Biochemist: The target is a cupin from an unclassified Leptolyngbya, possibly one domain of the protein: MKRPLLSIIPNQTVNHPFGYQYIQLICNRWLEILILAWKAGIGSRPHNHHLSINFTHVLSGQLLERKYCLSRGQLMVVSEKVIHQGQWTWTSPNEIHELVSLDDAARTLHFYFPGRLSLNSKQAS

The starting design is a 66-residue minibinder: SEIILIILKVVVPFVFFGAPAMMAAMMRAARRTRRGRRRLRRARRRNREIQRILNRDYGNEGYPQP

Predicted starting complex, target first:
Amino acid sequence: MKRPLLSIIPNQTVNHPFGYQYIQLICNRWLEILILAWKAGIGSRPHNHHLSINFTHVLSGQLLERKYCLSRGQLMVVSEKVIHQGQWTWTSPNEIHELVSLDDAARTLHFYFPGRLSLNSKQAS
Amino acid sequence: SEIILIILKVVVPFVFFGAPAMMAAMMRAARRTRRGRRRLRRARRRNREIQRILNRDYGNEGYPQP
């Protein structure tokens, strides 16, 4: 489906293969914003945000965040915390984490500085 | 009302972290110095290593995850 001209009006929800849904509200070379919907127990799997900084706000529900370091070719958990409704979490460039929705469905708002598509398109060449 | 909540949540990052233009300017300036270019090159190498391990162990490809 083509992305609509009406980016101010909510875009079509995408079902991610890992089981969460998202809407990309804004993406340009300075900023990217997503809103996500998670069913209980659904997770993102370990990942980073390349060289972007991420700020995530929990709109409803609660999520477990795990952060990882890479040691001798293996990912090792270095921290684990629950992010409750109304709270924020953030990651620095290259930092590896994952989010897992806990007992309730969750909704989260994500900000990326800079936008990842701008960074990816330059790196993909 | 959902849209209103999203708009309100967007305003907080501007107040909390300052203007995105300032962040972009700092990044451009860092890329122009020799120290900044070296740090960026190192960060990109580290990211490639991370991506290789994530793909190997978790199959993380496609649109970036949250």
């Amino acid at each position: 489906m083509k992305r609509p001209l009406l980016s101010i009006i909510p875009n079509q929800t995408v079902n991610h293969p890992f089981g969460y849904q998202y809407i990309q509200l804004i993406c340009n070379r300075w900023l990217e914003i997503l809103i996500l919907a998670w069913k209980a127990g659904i997770g993102s799997r370990p990942h980073n945000h390349h060289l972007s900084i991420n700020f995530t706000h929990v709109l409803s529900g609660q999520l477990l965040e795990r952060k990882y370091c890479l040691s001798r070719g293996q990912l090792m958990v270095v921290s684990e915390k629950v992010i409750h409704q109304g709270q924020w979490t953030w990651t620095s460039p290259n930092e590896i984490h994952e989010l897992v929705s806990l007992d309730d469905a969750a909704r989260t708002l994500h900000f990326y500085f800079p936008g990842r598509l701008s960074l990816n398109s330059k790196q993909a060449s | 009302s959902e849209i209103i909540l999203i708009i309100l949540k967007v305003v907080v990052p501007f107040v909390f972290f300052g203007a995105p233009a300032m962040m972009a300017a700092m990044m451009r300036a860092a890329r122009r110095t020799r120290r900044g270019r070296r740090r960026l090159r190192r960060a990109r190498r580290r990211n490639r290593e991370i991506q290789r391990i994530l793909n190997r162990d978790y199959g993380n490809e496609g649109y970036p995850q949250p």

Where does it sit?

Structural biologist: Its first helix meets target strand residues R107 and F111, and its second touches F113. The third lies along the target's P46–H50 loop and against L70, N94 and I96. The tail ends with P66 among target Y20, L36 and W38. All structures and outcomes here are computed predictions, with no laboratory measurement behind them.

Biochemist: What does F17Y+Q51D do to the binder?

Structural biologist: F17, in helix 1, has no regular contact, while Q51, in helix 3, hydrogen-bonds to target N48 and rests on H50. The mutant is predicted to be very harmful. It cannot be placed reliably on the target. A shorter, charged aspartate may fail to replace glutamine, though F17Y could contribute.

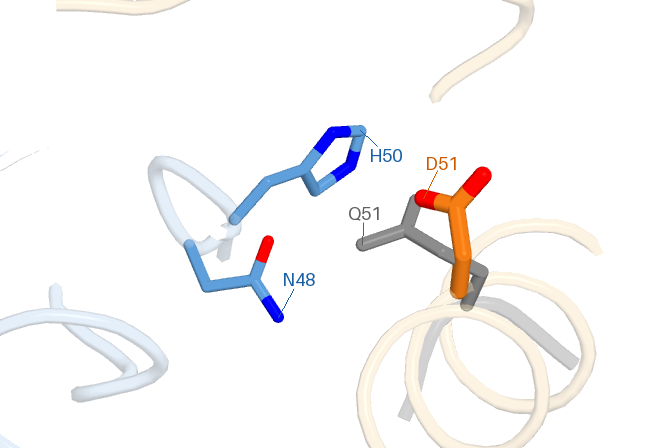
Q51D beside target N48 and H50, with the old side chain gray, the new one orange and target residues blue. In every panel, a dashed line is a polar contact in that particular model; a bond that most other predictions lack is treated as absent in the text.

Biochemist: And I3M+K9L+Q51Y+R56Y?

Structural biologist: I3 and K9 have no lasting contacts, Q51 bonds to target N48, and R56 to the backbone of target G73. This scores far below the start. Again the pose is uncertain. Both mutants replace Q51, suggesting that its amide matters, but neither isolates it.

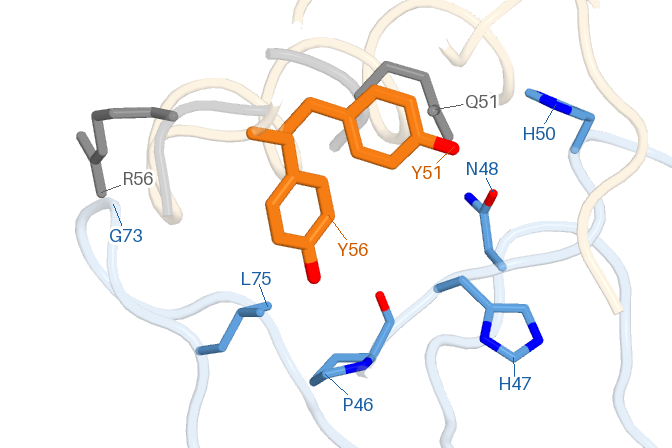
Q51Y and R56Y overlaid on the earlier pose, near target N48, H50 and G73.

Biochemist: How about R44L+I53V, both in helix 3?

Structural biologist: R44 only grazes target L51, and I53 lies against target L70 and G73. The pair is predicted to improve binding and becomes the best design so far. L44 settles against target L51, plausibly a better match of nonpolar surfaces, while V53 touches L70 and L75. Helix 1 also gains contacts with target I35, H57 and L59.

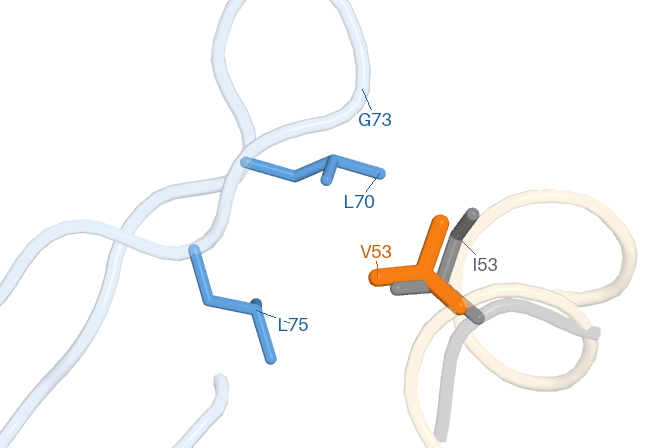
I53V with target L70, G73 and L75.

Biochemist: Building on that, what about P20F+M23F+A43V+Y63L?

Structural biologist: In helix 2, P20 and M23 rest on target W30. A43 touches target L51 and bonds through its backbone to N94, while the tail's Y63 covers target P17 and F18. The set is computed to be strongly unfavorable. Neither phenylalanine holds a contact, V43 loses target L51, and L63 keeps only F18. Helix 1 loses packing too, so the rings may disturb how both helices sit.

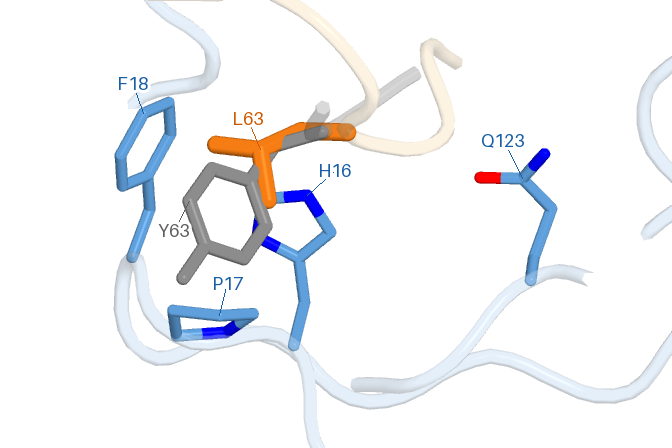
Y63L near target H16, P17 and F18.

Biochemist: What happens with A19G+A43M+Y63R?

Structural biologist: A19 has no regular partner, A43 meets target L51 and N94, and Y63 meets target P17 and F18. This one is expected to be a stronger binder, making it the best design so far. M43 keeps alanine's partners and R63 touches target F18. Elsewhere, binder F14 gains target L31 and binder M23 gains P114. The mutated residues' own contacts don't explain the gain.

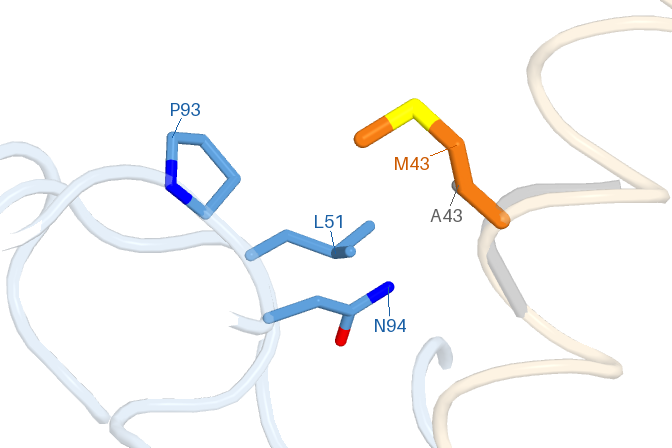
A43M beside target L51, P93 and N94.

Biochemist: And adding F16A+A30L+G59F+P64R?

Structural biologist: F16, A30 and G59 make no consistent contact, and P64, in the tail, forms backbone hydrogen bonds to target H16 and Y20. The combination is predicted to be helpful and is now the best design so far. R64 keeps the bond to target H16, forms a salt bridge with E32, hydrogen-bonds to N120 and lies along L119 and R116, despite the latter's like charge. The other new residues touch little or nothing, so arginine's reach and charge are the likeliest explanation, though not a proven one.

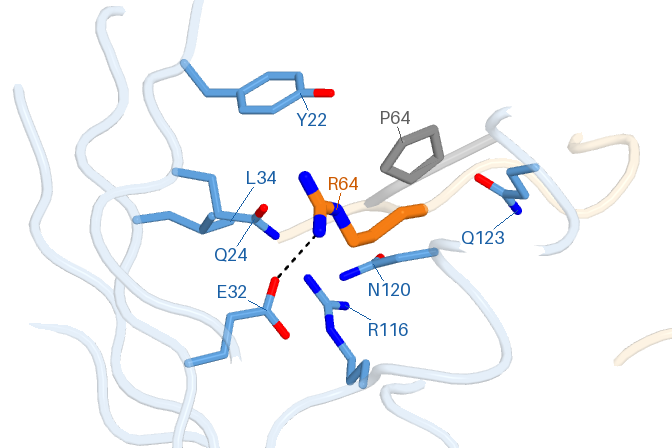
P64R among target E32, R116 and N120.

Biochemist: What does P20E+M23E+R63I do?

Structural biologist: P20 and M23 sit on target W30, with M23 also on P114, and R63 now lies against target H16 and P17. The mutant scores below the best design so far. Both glutamates still touch target W30, but the P114 contact goes, and I63 shifts to F18. Carboxylates probably suit this nonpolar patch poorly.

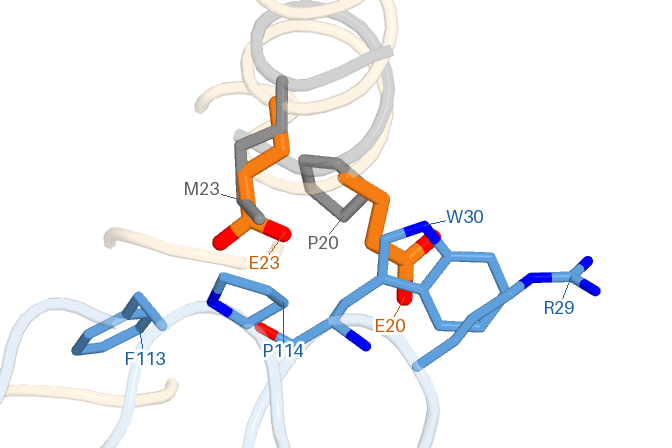
M23E and P20E near target R29, W30 and P114.

Biochemist: And P20E+M23Y+N47E+R64P?

Structural biologist: P20 and M23 flank target W30, N47 in helix 3 hydrogen-bonds to target N48 and H50, and R64 pairs with target E32. A much weaker binder is expected. The pose shifts, helix 1 loses contacts, and P64 retains only the backbone bond to target H16. E20 gains a salt bridge to target R29, Y23 also touches R29, and E47 adds a bond to N94, but these apparently fail to compensate.

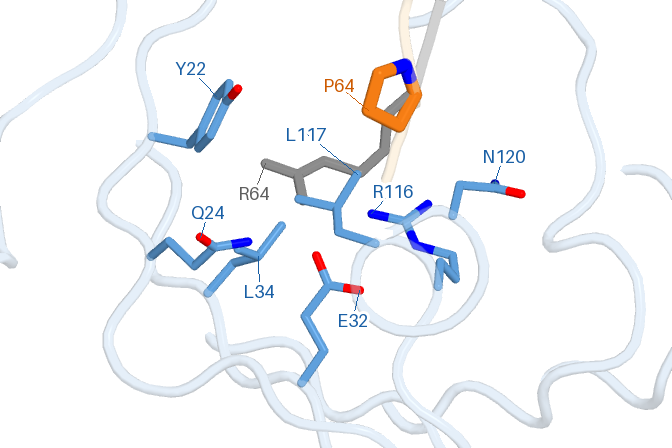
R64P with target E32, R116 and N120.

Biochemist: Where does I6Y+E49F+Q65L lead?

Structural biologist: I6, in helix 1, nestles among target H57, W88 and L109. E49 touches target L70, and Q65's contacts include a hydrogen bond to the backbone of target R45. These mutations are predicted to impair binding severely. Y6 trades its partners for target L59, F49 stays on L70, and L65 loses the R45 bond. Binder F14 and M23 also leave target W30. Tyrosine may be too bulky, dislodging the helices.

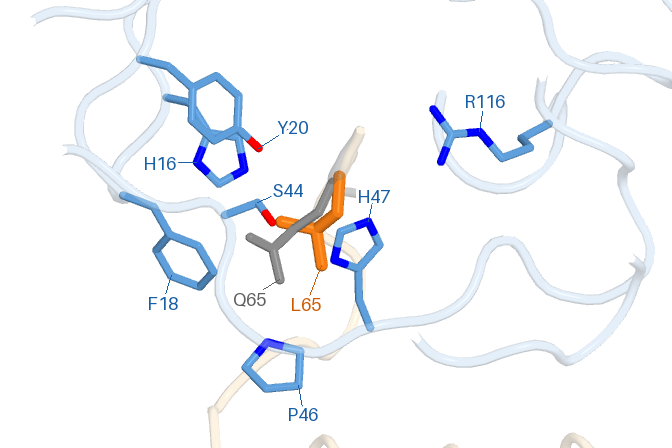
Q65L near target F18, H47 and R116.

Biochemist: What about I3E+M43T+R56M+R64K?

Structural biologist: I3 rests on target L59 and M43 on L51, while R56 bonds to target G73 and R64 to E32 and N120. The result is computed to be highly unfavorable. The pose moves and binder I6 loses its packing. E3 pairs with target R107, T43 keeps its partners, and M56 loses the G73 bond. K64 preserves the salt bridge to target E32 but not the N120 bond. Possibly the new charge at position 3 pulls helix 1 out of place.

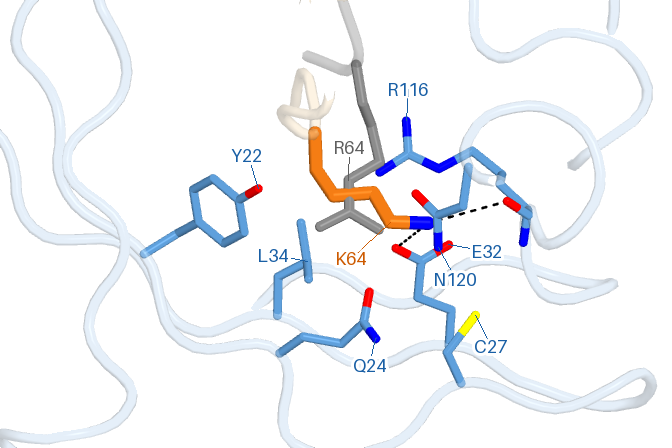
R64K among target Y22, E32, R116 and N120.

Biochemist: How does M23Y+M43Y+L44K+N47E fare?

Structural biologist: M23 touches target W30 and P114, M43 and L44 share target L51, and N47 bonds to target N48 and H50. It is expected to be a weaker binder. Y23 loses target W30 and K44 has no lasting contact, although Y43 adds hydrogen bonds to the target backbone and E47 keeps asparagine's partners. Lost nonpolar packing may outweigh the added bonds.

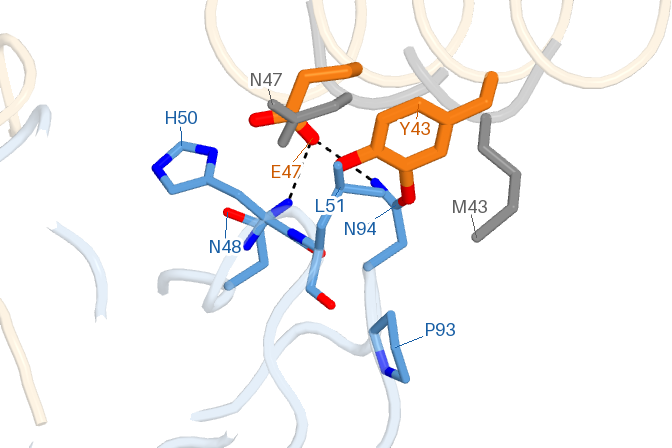
M43Y and N47E beside target N48, H50, L51 and N94.

Biochemist: And I6A+N47S?

Structural biologist: I6 fits against target H57, W88 and L109, and N47 links target N48 and H50. The pair is predicted to be harmful. A6 merely brushes the target, and S47 bonds only to H50. Both side chains are probably too short to do the same work.

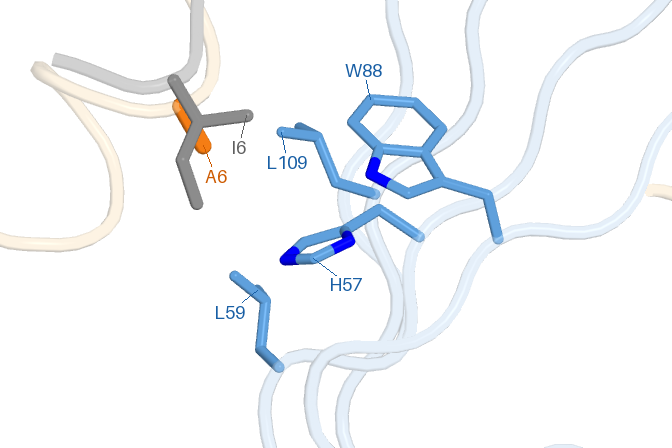
I6A with target H57, W88 and L109.

Biochemist: What comes of I6M+I50M+Y58K+Q65S?

Structural biologist: I6 occupies that same patch, and I50 touches target N94 and I96. Y58, at the end of helix 3, covers target R45, P46 and L75, while Q65 reaches target F18 and R45. This scores below the best design so far. Both methionines keep their partners, but K58 retains only a backbone bond to target R45, and S65 loses F18 and R45. Those losses seem the likelier cause.

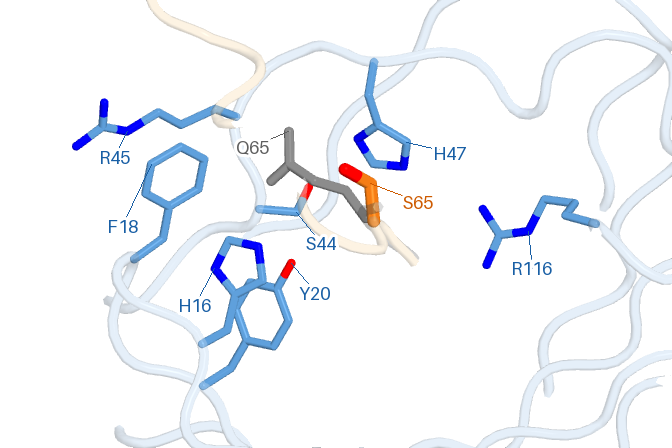
Q65S near target F18, R45, H47 and R116.

Biochemist: What about M43Y+N47E+R64P?

Structural biologist: M43 meets target L51 and N94, N47 bonds to target N48 and H50, and R64 engages target E32 and N120. The trio is computed to be unfavorable. Y43 and E47 add hydrogen bonds around target N94, but P64 hardly touches the target, and binder R46 loses target L70. That fits a useful role for R64, although E47 also appears only in mutants that score lower.

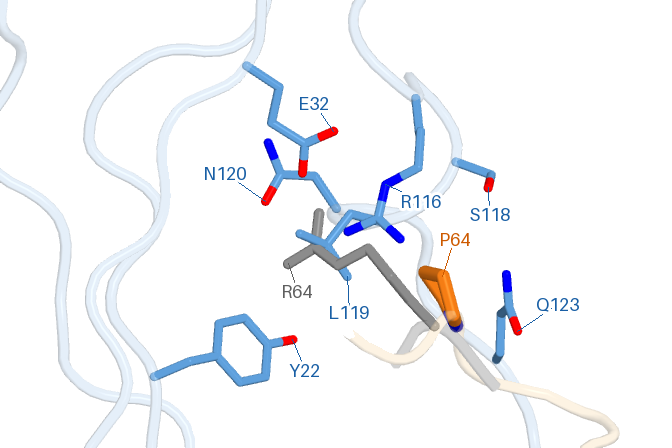
R64P beside target E32, R116, L119 and N120.

Biochemist: And V53Q+D57H+Y58F+P66I?

Structural biologist: V53 touches target L70, D57 has no regular partner, and Y58 lies over target R45, P46 and L75. P66 tucks among target Y20, L36, W38, S44 and H110. The set is predicted to impair binding. Q53 adds target G73 and H57 reaches L75, but F58 loses R45 and I66 swaps H110 for H47. Binder R63 and Q65 lose contacts as well, hinting at a less snug tail.

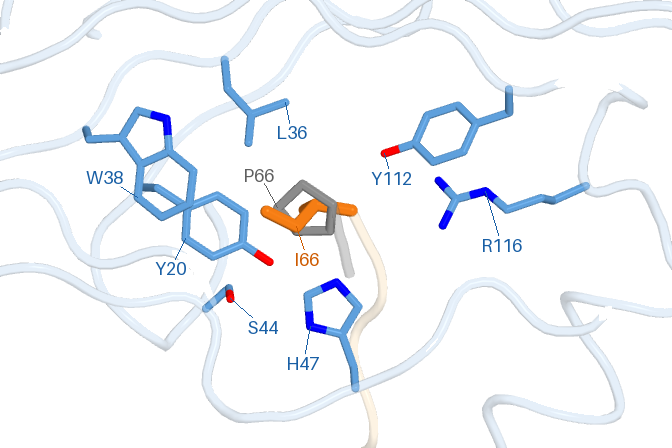
P66I among target Y20, L36, W38, S44 and H47.

Biochemist: What does F14L+P20G+P66H do?

Structural biologist: F14, in helix 1, contacts target W30, L31 and F113. P20 rests on target W30, and P66 sits in the pocket by target W38. The mutant scores far below the best design so far. L14 holds no contact, G20 only skims the target, and H66 loses target W38 and S44 while gaining L34. Binder I3 and I6 lose packing too. The smaller side chains at 14 and 20 may leave the helices poorly anchored.

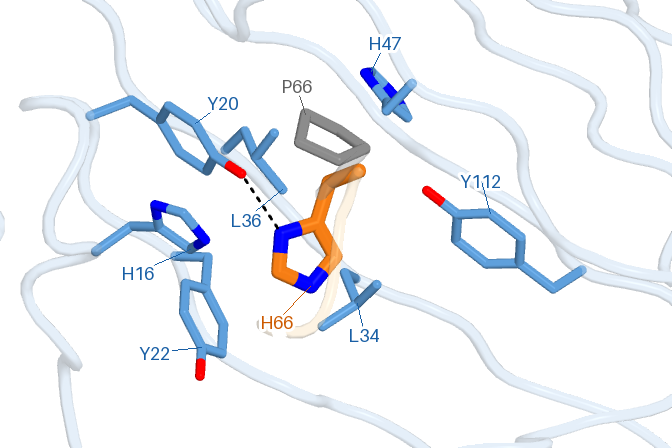
P66H near target Y20, L34, L36 and Y112.

Biochemist: Which design comes out best overall?

Structural biologist: The one carrying F16A+A19G+A30L+A43M+R44L+I53V+G59F+Y63R+P64R. It scores far above the start and has a confidently predicted interface: SEIILIILKVVVPFVAFGGPAMMAAMMRALRRTRRGRRRLRRMLRRNREIQRVLNRDYFNEGRRQP

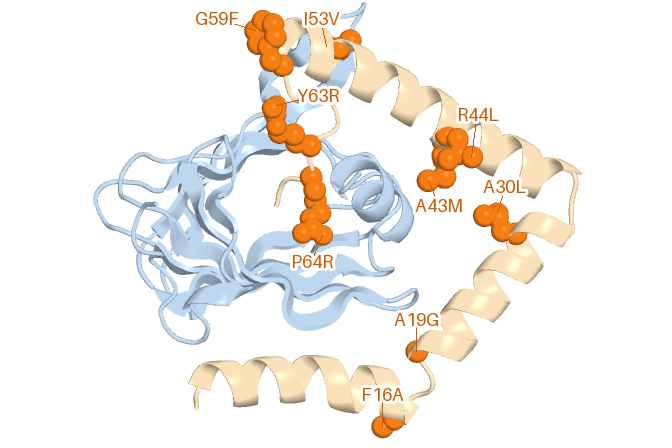
The whole final complex, with the target pale blue, the binder pale orange and side chains that differ from the start as orange spheres.

Biochemist: So what does this target want from a binder?

Structural biologist: Mutations always come in groups here, so individual preferences are inferences. The predictions favor nonpolar residues along helix 1, with I3 on target L59, a medium-sized I6 against H57, W88 and L109, and an aromatic F14 by W30 and F113. Binder P20 and M23 complete the packing around target W30.

On helix 3, they favor nonpolar M43 and L44 against target L51, the neutral amides N47 and Q51 for target N48 and H50, R56 for the target G73 backbone, and Y58 over target R45 and P46. In the tail, they favor a long, positive R64 reaching target E32 and N120, Q65 bonding to the target R45 backbone, and a compact P66 beside target W38.

They disfavor charges on the nonpolar patches, very small or bulky residues at binder position 6, added rings at 20 and 23, and extra polar bonds gained at the expense of existing packing.